Designing a nanobody against ribosomal protein bS16

The target is small ribosomal subunit protein bS16, from the Terrabacteria group: MAVKLRLKRIGGRQKPFYRIVAADSRSPRDGKFIEMIGTYNPVKGKDEINIDEEKALKWLNNGAEVTDTVRNIFSRKGIMEKYANSKTKASKKEVKKD

The starting nanobody is: QVQLQESGGGLEQPGGSLRLSCATSGVTGRIDVIGWYRQAPGKQRELVATFIRGQGPDYADFVEGRFTISRDNAKNTVYLQMNGLRPEDTAVYYCHALILPYSTGRLDDYWGQGTQVTVSS

The two are predicted to dock like this:
Amino acid sequence: MAVKLRLKRIGGRQKPFYRIVAADSRSPRDGKFIEMIGTYNPVKGKDEINIDEEKALKWLNNGAEVTDTVRNIFSRKGIMEKYANSKTKASKKEVKKD
Amino acid sequence: QVQLQESGGGLEQPGGSLRLSCATSGVTGRIDVIGWYRQAPGKQRELVATFIRGQGPDYADFVEGRFTISRDNAKNTVYLQMNGLRPEDTAVYYCHALILPYSTGRLDDYWGQGTQVTVSS
Repeated sequence: MAVKLRLKRIGGRQKPFYRIVAADSRSPRDGKFIEMIGTYNPVKGKDEINIDEEKALKWLNNGAEVTDTVRNIFSRKGIMEKYANSKTKASKKEVKKD
Repeated sequence: QVQLQESGGGLEQPGGSLRLSCATSGVTGRIDVIGWYRQAPGKQRELVATFIRGQGPDYADFVEGRFTISRDNAKNTVYLQMNGLRPEDTAVYYCHALILPYSTGRLDDYWGQGTQVTVSS
């Protein structure tokens, strides 16, 4: 099963408020998702972002594909940097010892 | 400790009206979203109406002006006034909230147990 991290709108067409979700990449039409990772509220003049960092890193480590919008949000919150650093440290540990 | 308790469901004739209530308790946090979903047999749960923090009420297209969501913050209660009921409105109606508890800081979804609405001629 291919998993994608993407936005899913909570409100109707004119009321943007988004979940950041892990979802099966094959079912975008249904709007079903596996897990909520956070929310993105594009509020007038101030974007509001709330992310469960543990869930975000879990899905990244599991190889989930990330949409450009979610990647940007994760980068703004420092999550992509933490993910990159954790991969580098894990690779060094495996090469040197157990 | 967050609890959402629905009431007001029942049996109605087409064109009739019902008012659903969702009493919230144990909320010591920020409510970002609160409203109503429904699920008919064999179908997926779908949004009916909701309040989103910083915005006015929002409705699914199928509501077509027949339902009105309202809230009484003093009573911690959200209502769904359902007018012009149709057989297609037959479903279990669930209260839903997206809440950030001050004590945990963990944003999560909360659901009520559901209340049955049946519309038949």

The site spans the target's strand residues Ile10, Phe17, Arg19, Met36, Thr39, Asn41, Glu48 and Asn50, neighbouring loops including Gly11 to Pro16, and Glu54 in a helix. Numbering is sequential along each chain, without an antibody scheme. All structures here, and all gains, losses and neutral effects, are computational estimates rather than measurements.

Each candidate makes replacements in the nanobody and is compared with the parent sequence, the best design so far.

1. Which is predicted to bind more tightly, the Asp108Glu + Asp109Glu candidate or the parent sequence? The parent sequence. In its CDR3, Asp108 only grazes target Met36, while Asp109 forms a salt bridge with target Arg19. Both replacements keep the charge and add a carbon. The candidate cannot be placed reliably, and neither replacement can be singled out from this result.

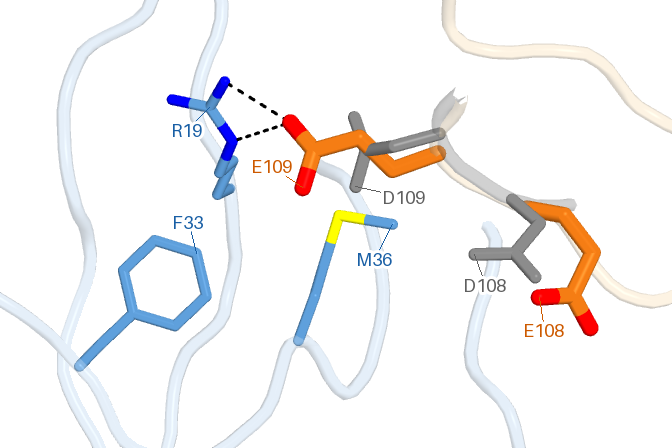
Asp108Glu + Asp109Glu is shown near target Arg19, Phe33 and Met36, with old side chains gray, new ones orange and target residues blue. Here and below, any dashes link polar atoms that lie close in one sampled model; some don't hold up in repeat predictions, and the text doesn't count them.

2. If Leu98Ala were the only difference, would predicted binding stay the same? No, it would fall sharply. Leu98, in CDR3, rests against target Met36. Alanine removes most of that hydrophobic side chain and probably leaves a gap, though the candidate's position is too uncertain to show one.

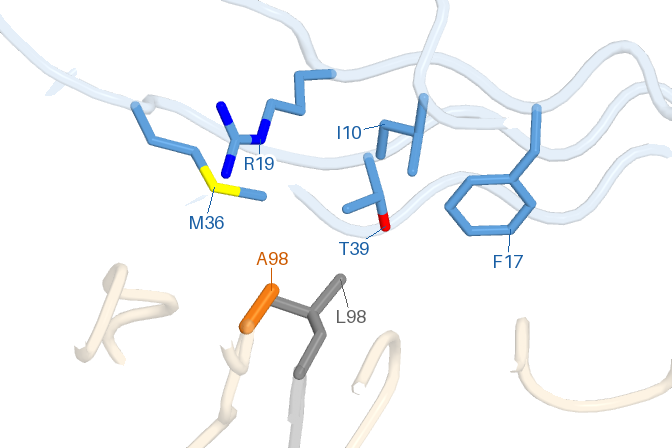
Leu98Ala is shown with target Ile10, Phe17, Arg19, Met36 and Thr39.

3. Is Asp109Asn likely to improve, impair or maintain binding? It is predicted to impair it severely. Asparagine is about the size of aspartate but neutral, so it cannot keep the salt bridge to target Arg19. No dependable binding arrangement emerges, and the lost charge is a plausible cause.

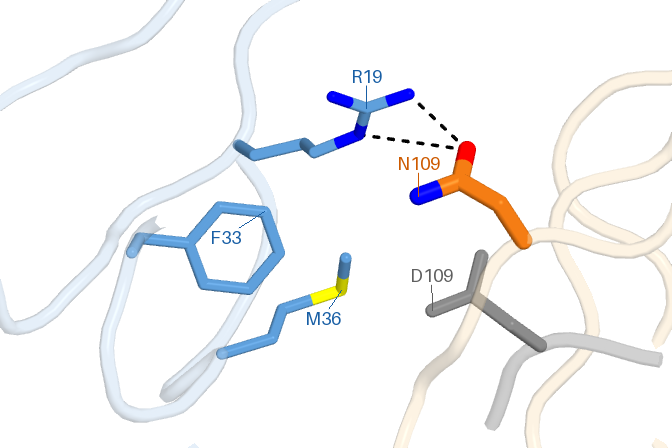
Asp109Asn is shown with target Arg19, Phe33 and Met36.

4. If we swap in Val33Ile, does the modelled nanobody hold on any differently? Not really. This CDR1 residue lies against target Ile10 and Phe17 with either side chain, so the extra carbon seems merely tolerated. A salt bridge appears between nanobody Arg106 and target Asp52, without evident benefit, and the parent sequence stays.

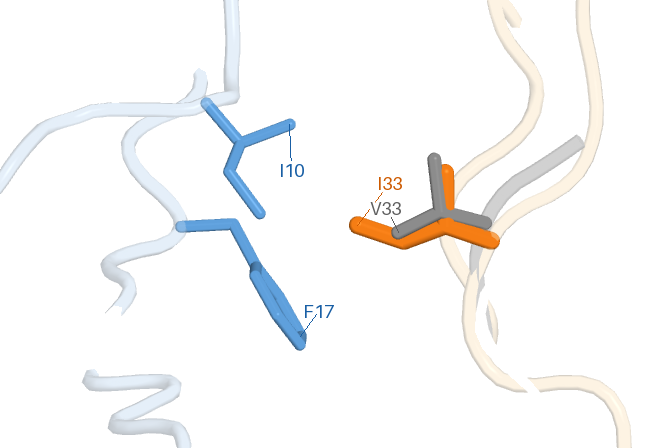
Val33Ile is shown with target Ile10 and Phe17.

5. What does Leu98Tyr do to predicted binding? It weakens it greatly. A rigid ring with a polar hydroxyl replaces the leucine beside target Met36, and the complex no longer models convincingly. Since alanine also fares badly, this spot appears to need a particular size and shape.

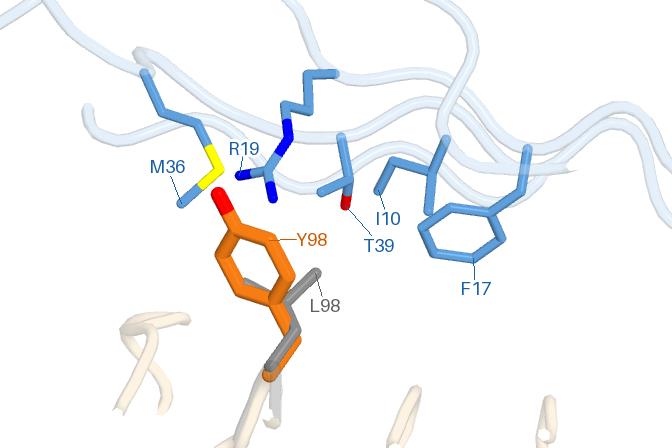
Leu98Tyr, laid onto the parent sequence's pose, is shown with target Ile10, Phe17, Arg19, Met36 and Thr39.

6. Would ordering Arg53Tyr + Leu98Phe be expected to give me a better binder? No, a much worse one. The first replacement removes the charge behind a CDR2 salt bridge to target Glu48, and the second puts a ring where leucine meets target Met36. Either or both could be responsible, and the new contacts cannot be determined.

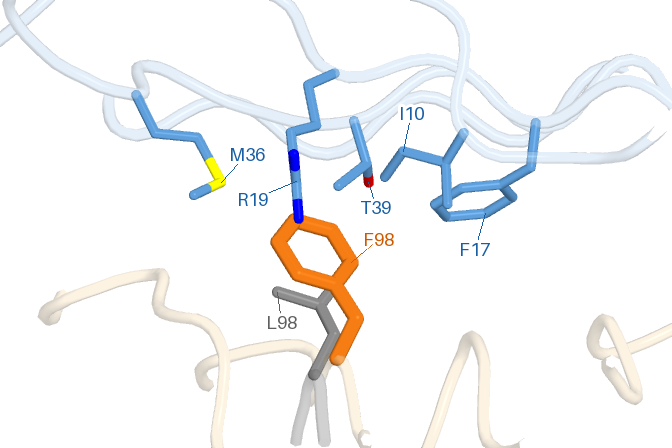
Leu98Phe is shown with target Ile10, Phe17, Arg19, Met36 and Thr39.

7. Between the Asp109Glu candidate and the parent sequence, which has the tighter computed binding? The parent sequence. This replacement is therefore unfavorable even without Asp108Glu. The candidate has no trustworthy placement, but a reasonable inference is that pairing with target Arg19 depends on aspartate's short reach as well as its charge.

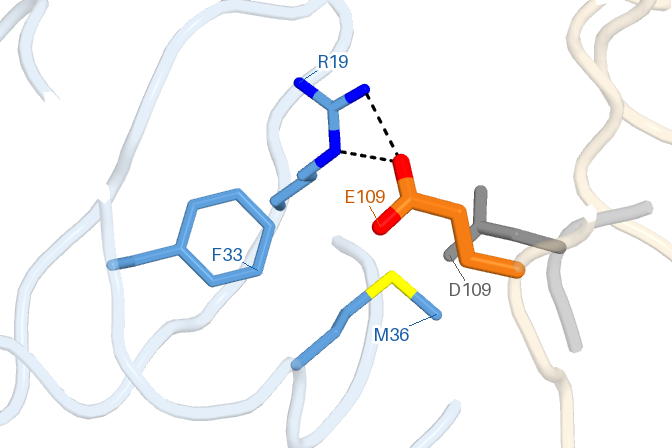
Asp109Glu is shown with target Arg19, Phe33 and Met36.

8. With Gly56Asp as the only change, would predicted binding remain the same? Yes, roughly. This CDR2 position just brushes target Lys15 before and after, and the new acid forms no salt bridge with it. Nanobody Arg106 gains salt bridges to target Asp52 and Glu54, yet the parent sequence is not displaced.

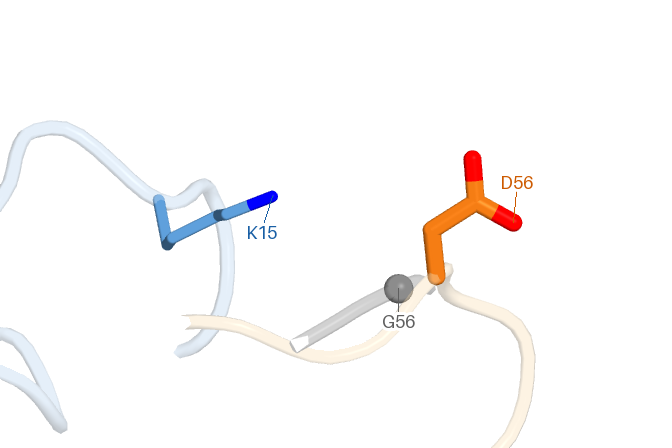
Gly56Asp is shown with target Lys15.

9. Should we expect Gln55Asp to improve, impair or maintain binding? It likely maintains it. In CDR2, Gln55 leans on target Lys15 and hydrogen-bonds to the backbone of target Pro16. Aspartate stays against the lysine and trades the hydrogen bond for a salt bridge with it, apparently an even exchange. Nanobody Leu47 and Arg106 also meet target Gly11 and Asp52, respectively. The replacement is not kept.

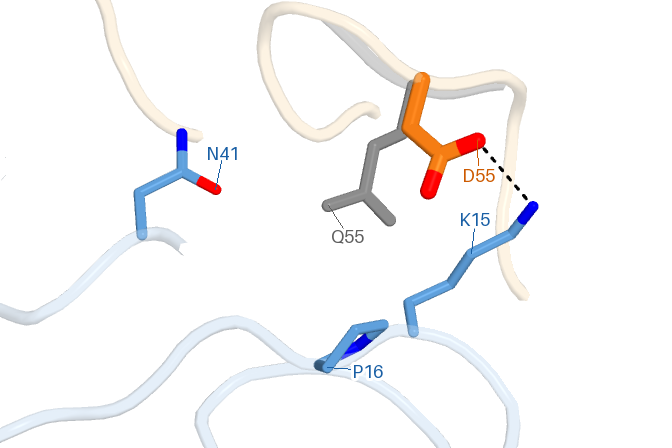
Gln55Asp is shown with target Lys15, Pro16 and Asn41.

10. Does swapping in Leu98Asp change the nanobody's predicted hold? Yes, it loosens it greatly. The model finds no reliable fit once the leucine against target Met36 becomes an acid. Burying a charge beside methionine is probably costly, and aspartate also lacks leucine's hydrophobic bulk.

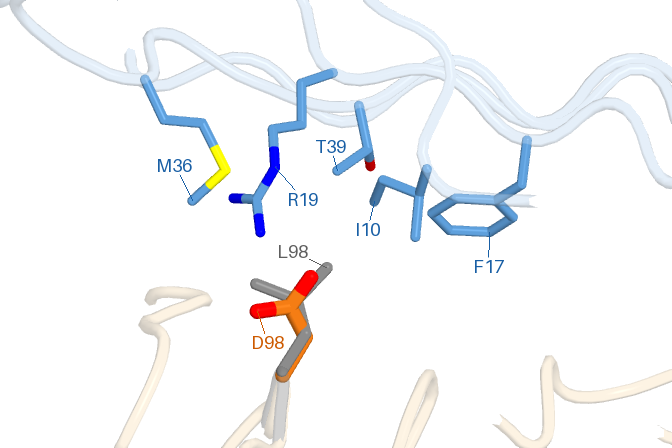
Leu98Asp, laid onto the parent sequence's pose, is shown with target Ile10, Phe17, Arg19, Met36 and Thr39.

11. What is Leu107Trp computed to do to binding? Nothing notable. Leu107, in CDR3, touches target Thr39, and tryptophan spreads further, over target Met36, Gly38 and Asn50 as well. There seems to be room for the ring, but wider coverage brings no predicted gain, so the parent sequence stands.

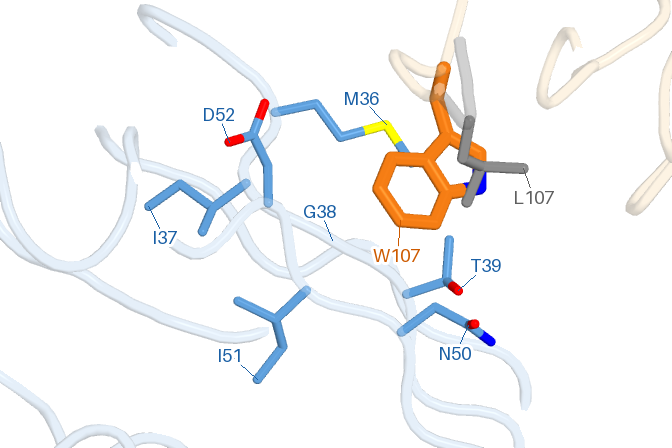
Leu107Trp is shown with target Met36, Ile37, Gly38, Thr39, Asn50, Ile51 and Asp52.

12. Would ordering Leu107Val give me a better binder, going by the prediction? Yes, and it becomes the parent sequence. Valine keeps leucine's contact with target Thr39 and adds Met36 and Gly38. Nanobody Arg106 settles against target Asp52 and forms salt bridges with it and Glu54, while framework Asp61 loses its bridge to target Arg13. A compact side chain may seat the loop better. The contacts alone do not explain the gain, since tryptophan reaches the same residues and Gly56Asp brings the same bridges.

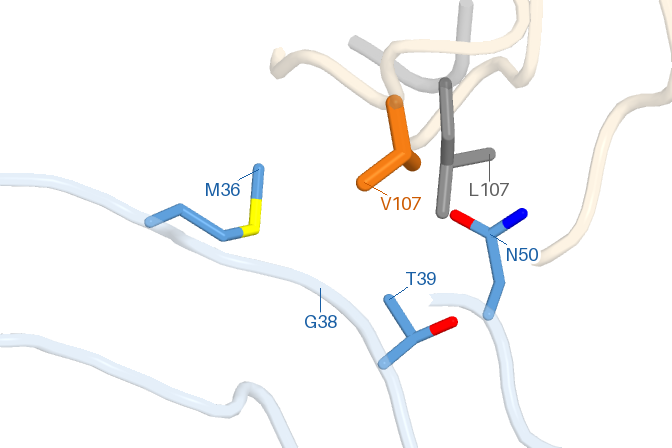
Leu107Val is shown with target Met36, Gly38, Thr39 and Asn50.

13. Which binds more tightly in the model, the Asp109Gln candidate or the parent sequence? The parent sequence. Glutamine touches target Met36 but offers target Arg19 only a hydrogen bond in place of the salt bridge, which probably accounts for the decline. Nanobody Val107 shifts from target Met36 to Asn50, Leu98 reaches target Ile10, and Arg106 loses its bridge to target Glu54.

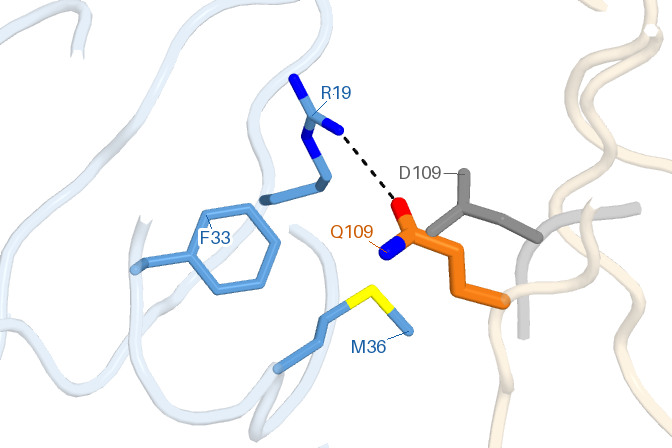
Asp109Gln is shown with target Arg19, Phe33 and Met36.

14. If Leu98Phe + Asp108Gln were the only difference, would computed binding be unchanged? No, it would drop steeply. In the parent sequence, Leu98 now sits against both target Phe17 and Met36, while Asp108 hardly meets Met36. The candidate's placement is unresolved. Earlier results at position 98 make phenylalanine the likelier cause, but neither replacement is tested alone.

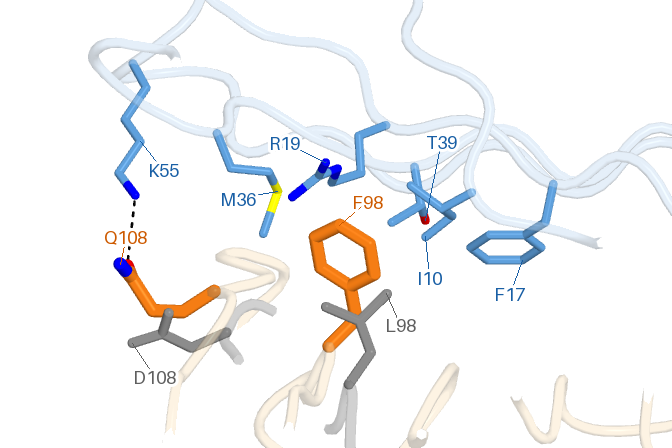
Leu98Phe + Asp108Gln is shown with target Ile10, Phe17, Arg19, Met36, Thr39 and Lys55.

15. Is Val33Phe estimated to improve, impair or maintain binding? It likely maintains it, and is not carried forward. The ring meets target Ile10 and Phe17 just as valine does, suggesting latitude in hydrophobic size here. Nanobody Asp61 regains target Arg13 and Leu100 touches target Asn50, while Asp32 lies close to the like-charged target Glu48.

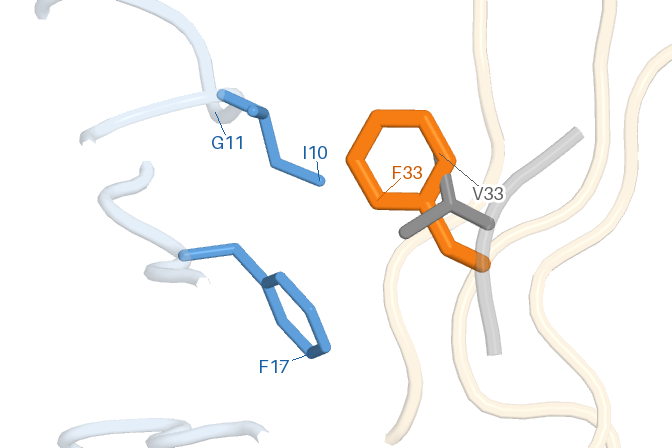
Val33Phe is shown with target Ile10, Gly11 and Phe17.

16. If we swap in Gly56Glu, is the predicted grip any different? No, it is much as before, and the parent sequence stays. Like glycine and aspartate, the longer glutamate only skims target Lys15. An acid near a lysine seems to add little when the two do not pair.

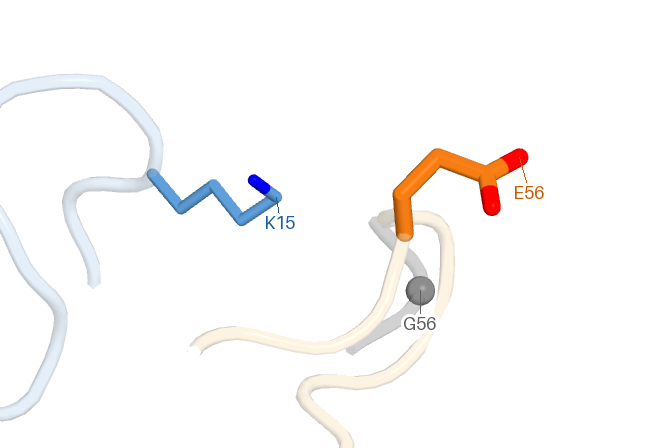
Gly56Glu is shown with target Lys15.

17. What does Pro57Glu do to modelled binding? It strengthens it, and the candidate becomes the parent sequence. Proline at this CDR2 position scarcely contacts target Lys15, whereas the glutamate's backbone hydrogen-bonds to it. Removing proline frees a backbone NH and relaxes the chain, which may matter more than the added charge. Nanobody Asp58 also gains contact with target Gly12, and Asp61 recovers its salt bridge to target Arg13.

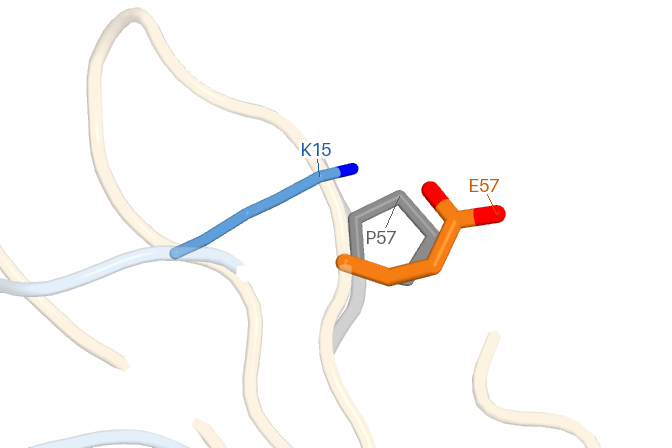
Pro57Glu is shown with target Lys15.

18. Would ordering Asp32Leu + Gly54Gln get me a better predicted binder? Yes, and both replacements are kept. In CDR1, Asp32 touches target Phe17 but sits near the like-charged Glu48. Leucine removes that likely repulsion and covers target Phe17 and Thr39. In CDR2, Gly54 only grazes target Val43, whereas glutamine lies along target Lys46 and hydrogen-bonds to Glu48. Nanobody Arg53 also nestles against target Glu48, while Val33 loses target Ile10 and Val107 loses target Gly38. Either replacement, or both, could supply the gain.

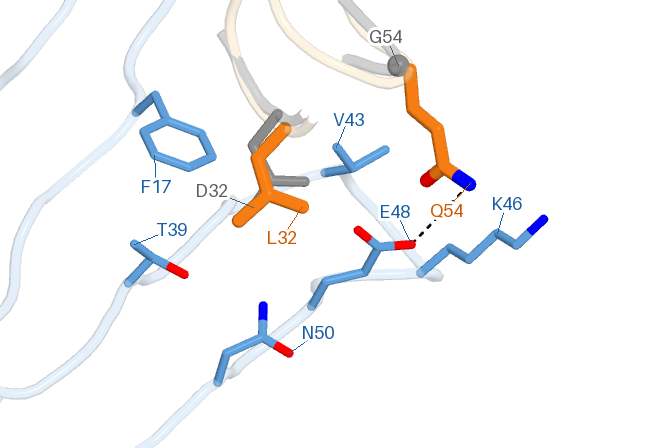
Asp32Leu + Gly54Gln is shown with target Phe17, Thr39, Val43, Lys46, Glu48 and Asn50.

The best design overall carries Asp32Leu + Gly54Gln + Pro57Glu + Leu107Val and is predicted to bind far better than the start, with a confidently modelled interface: QVQLQESGGGLEQPGGSLRLSCATSGVTGRILVIGWYRQAPGKQRELVATFIRQQGEDYADFVEGRFTISRDNAKNTVYLQMNGLRPEDTAVYYCHALILPYSTGRVDDYWGQGTQVTVSS

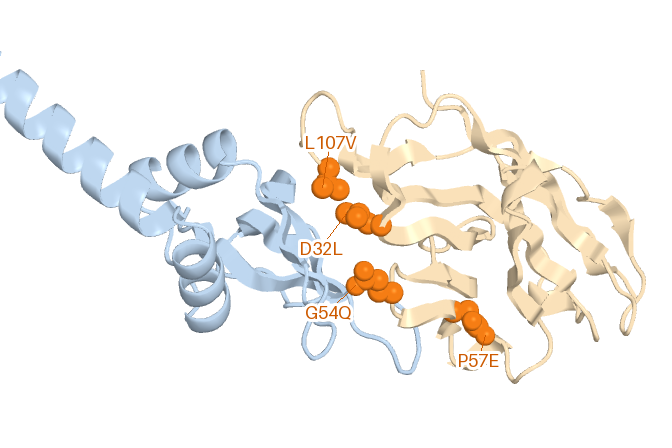
The whole final complex is shown with the target pale blue, the nanobody pale orange and side chains that differ from the start as orange spheres.

What does this target want from a binder? The predictions favor hydrophobic cover over its Phe17, Met36 and Thr39, with well-placed polar groups around it. In CDR3, that means leucine at 98, compact valine at 107, and aspartate at 109 paired with target Arg19. Nanobody position 33 accepts valine, isoleucine or phenylalanine.

Along the target's Gly12 to Pro16 loop, the favored design makes hydrogen bonds through Gln55, Asp58 and the backbone of Glu57. Leu32 and Gln54 are favored as a pair, leaving target Glu48 with Arg53 and Gln54 as partners and one fewer acid nearby. Nanobody Asp61 and Arg106 add salt bridges, although these come and go without tracking the outcomes.

The predictions argue against small, aromatic or acidic replacements at nanobody position 98, against lengthening or neutralizing Asp109, and against restoring proline at 57. They show no reward for extra bulk at 33 or 107, or for an acid at 55 or 56.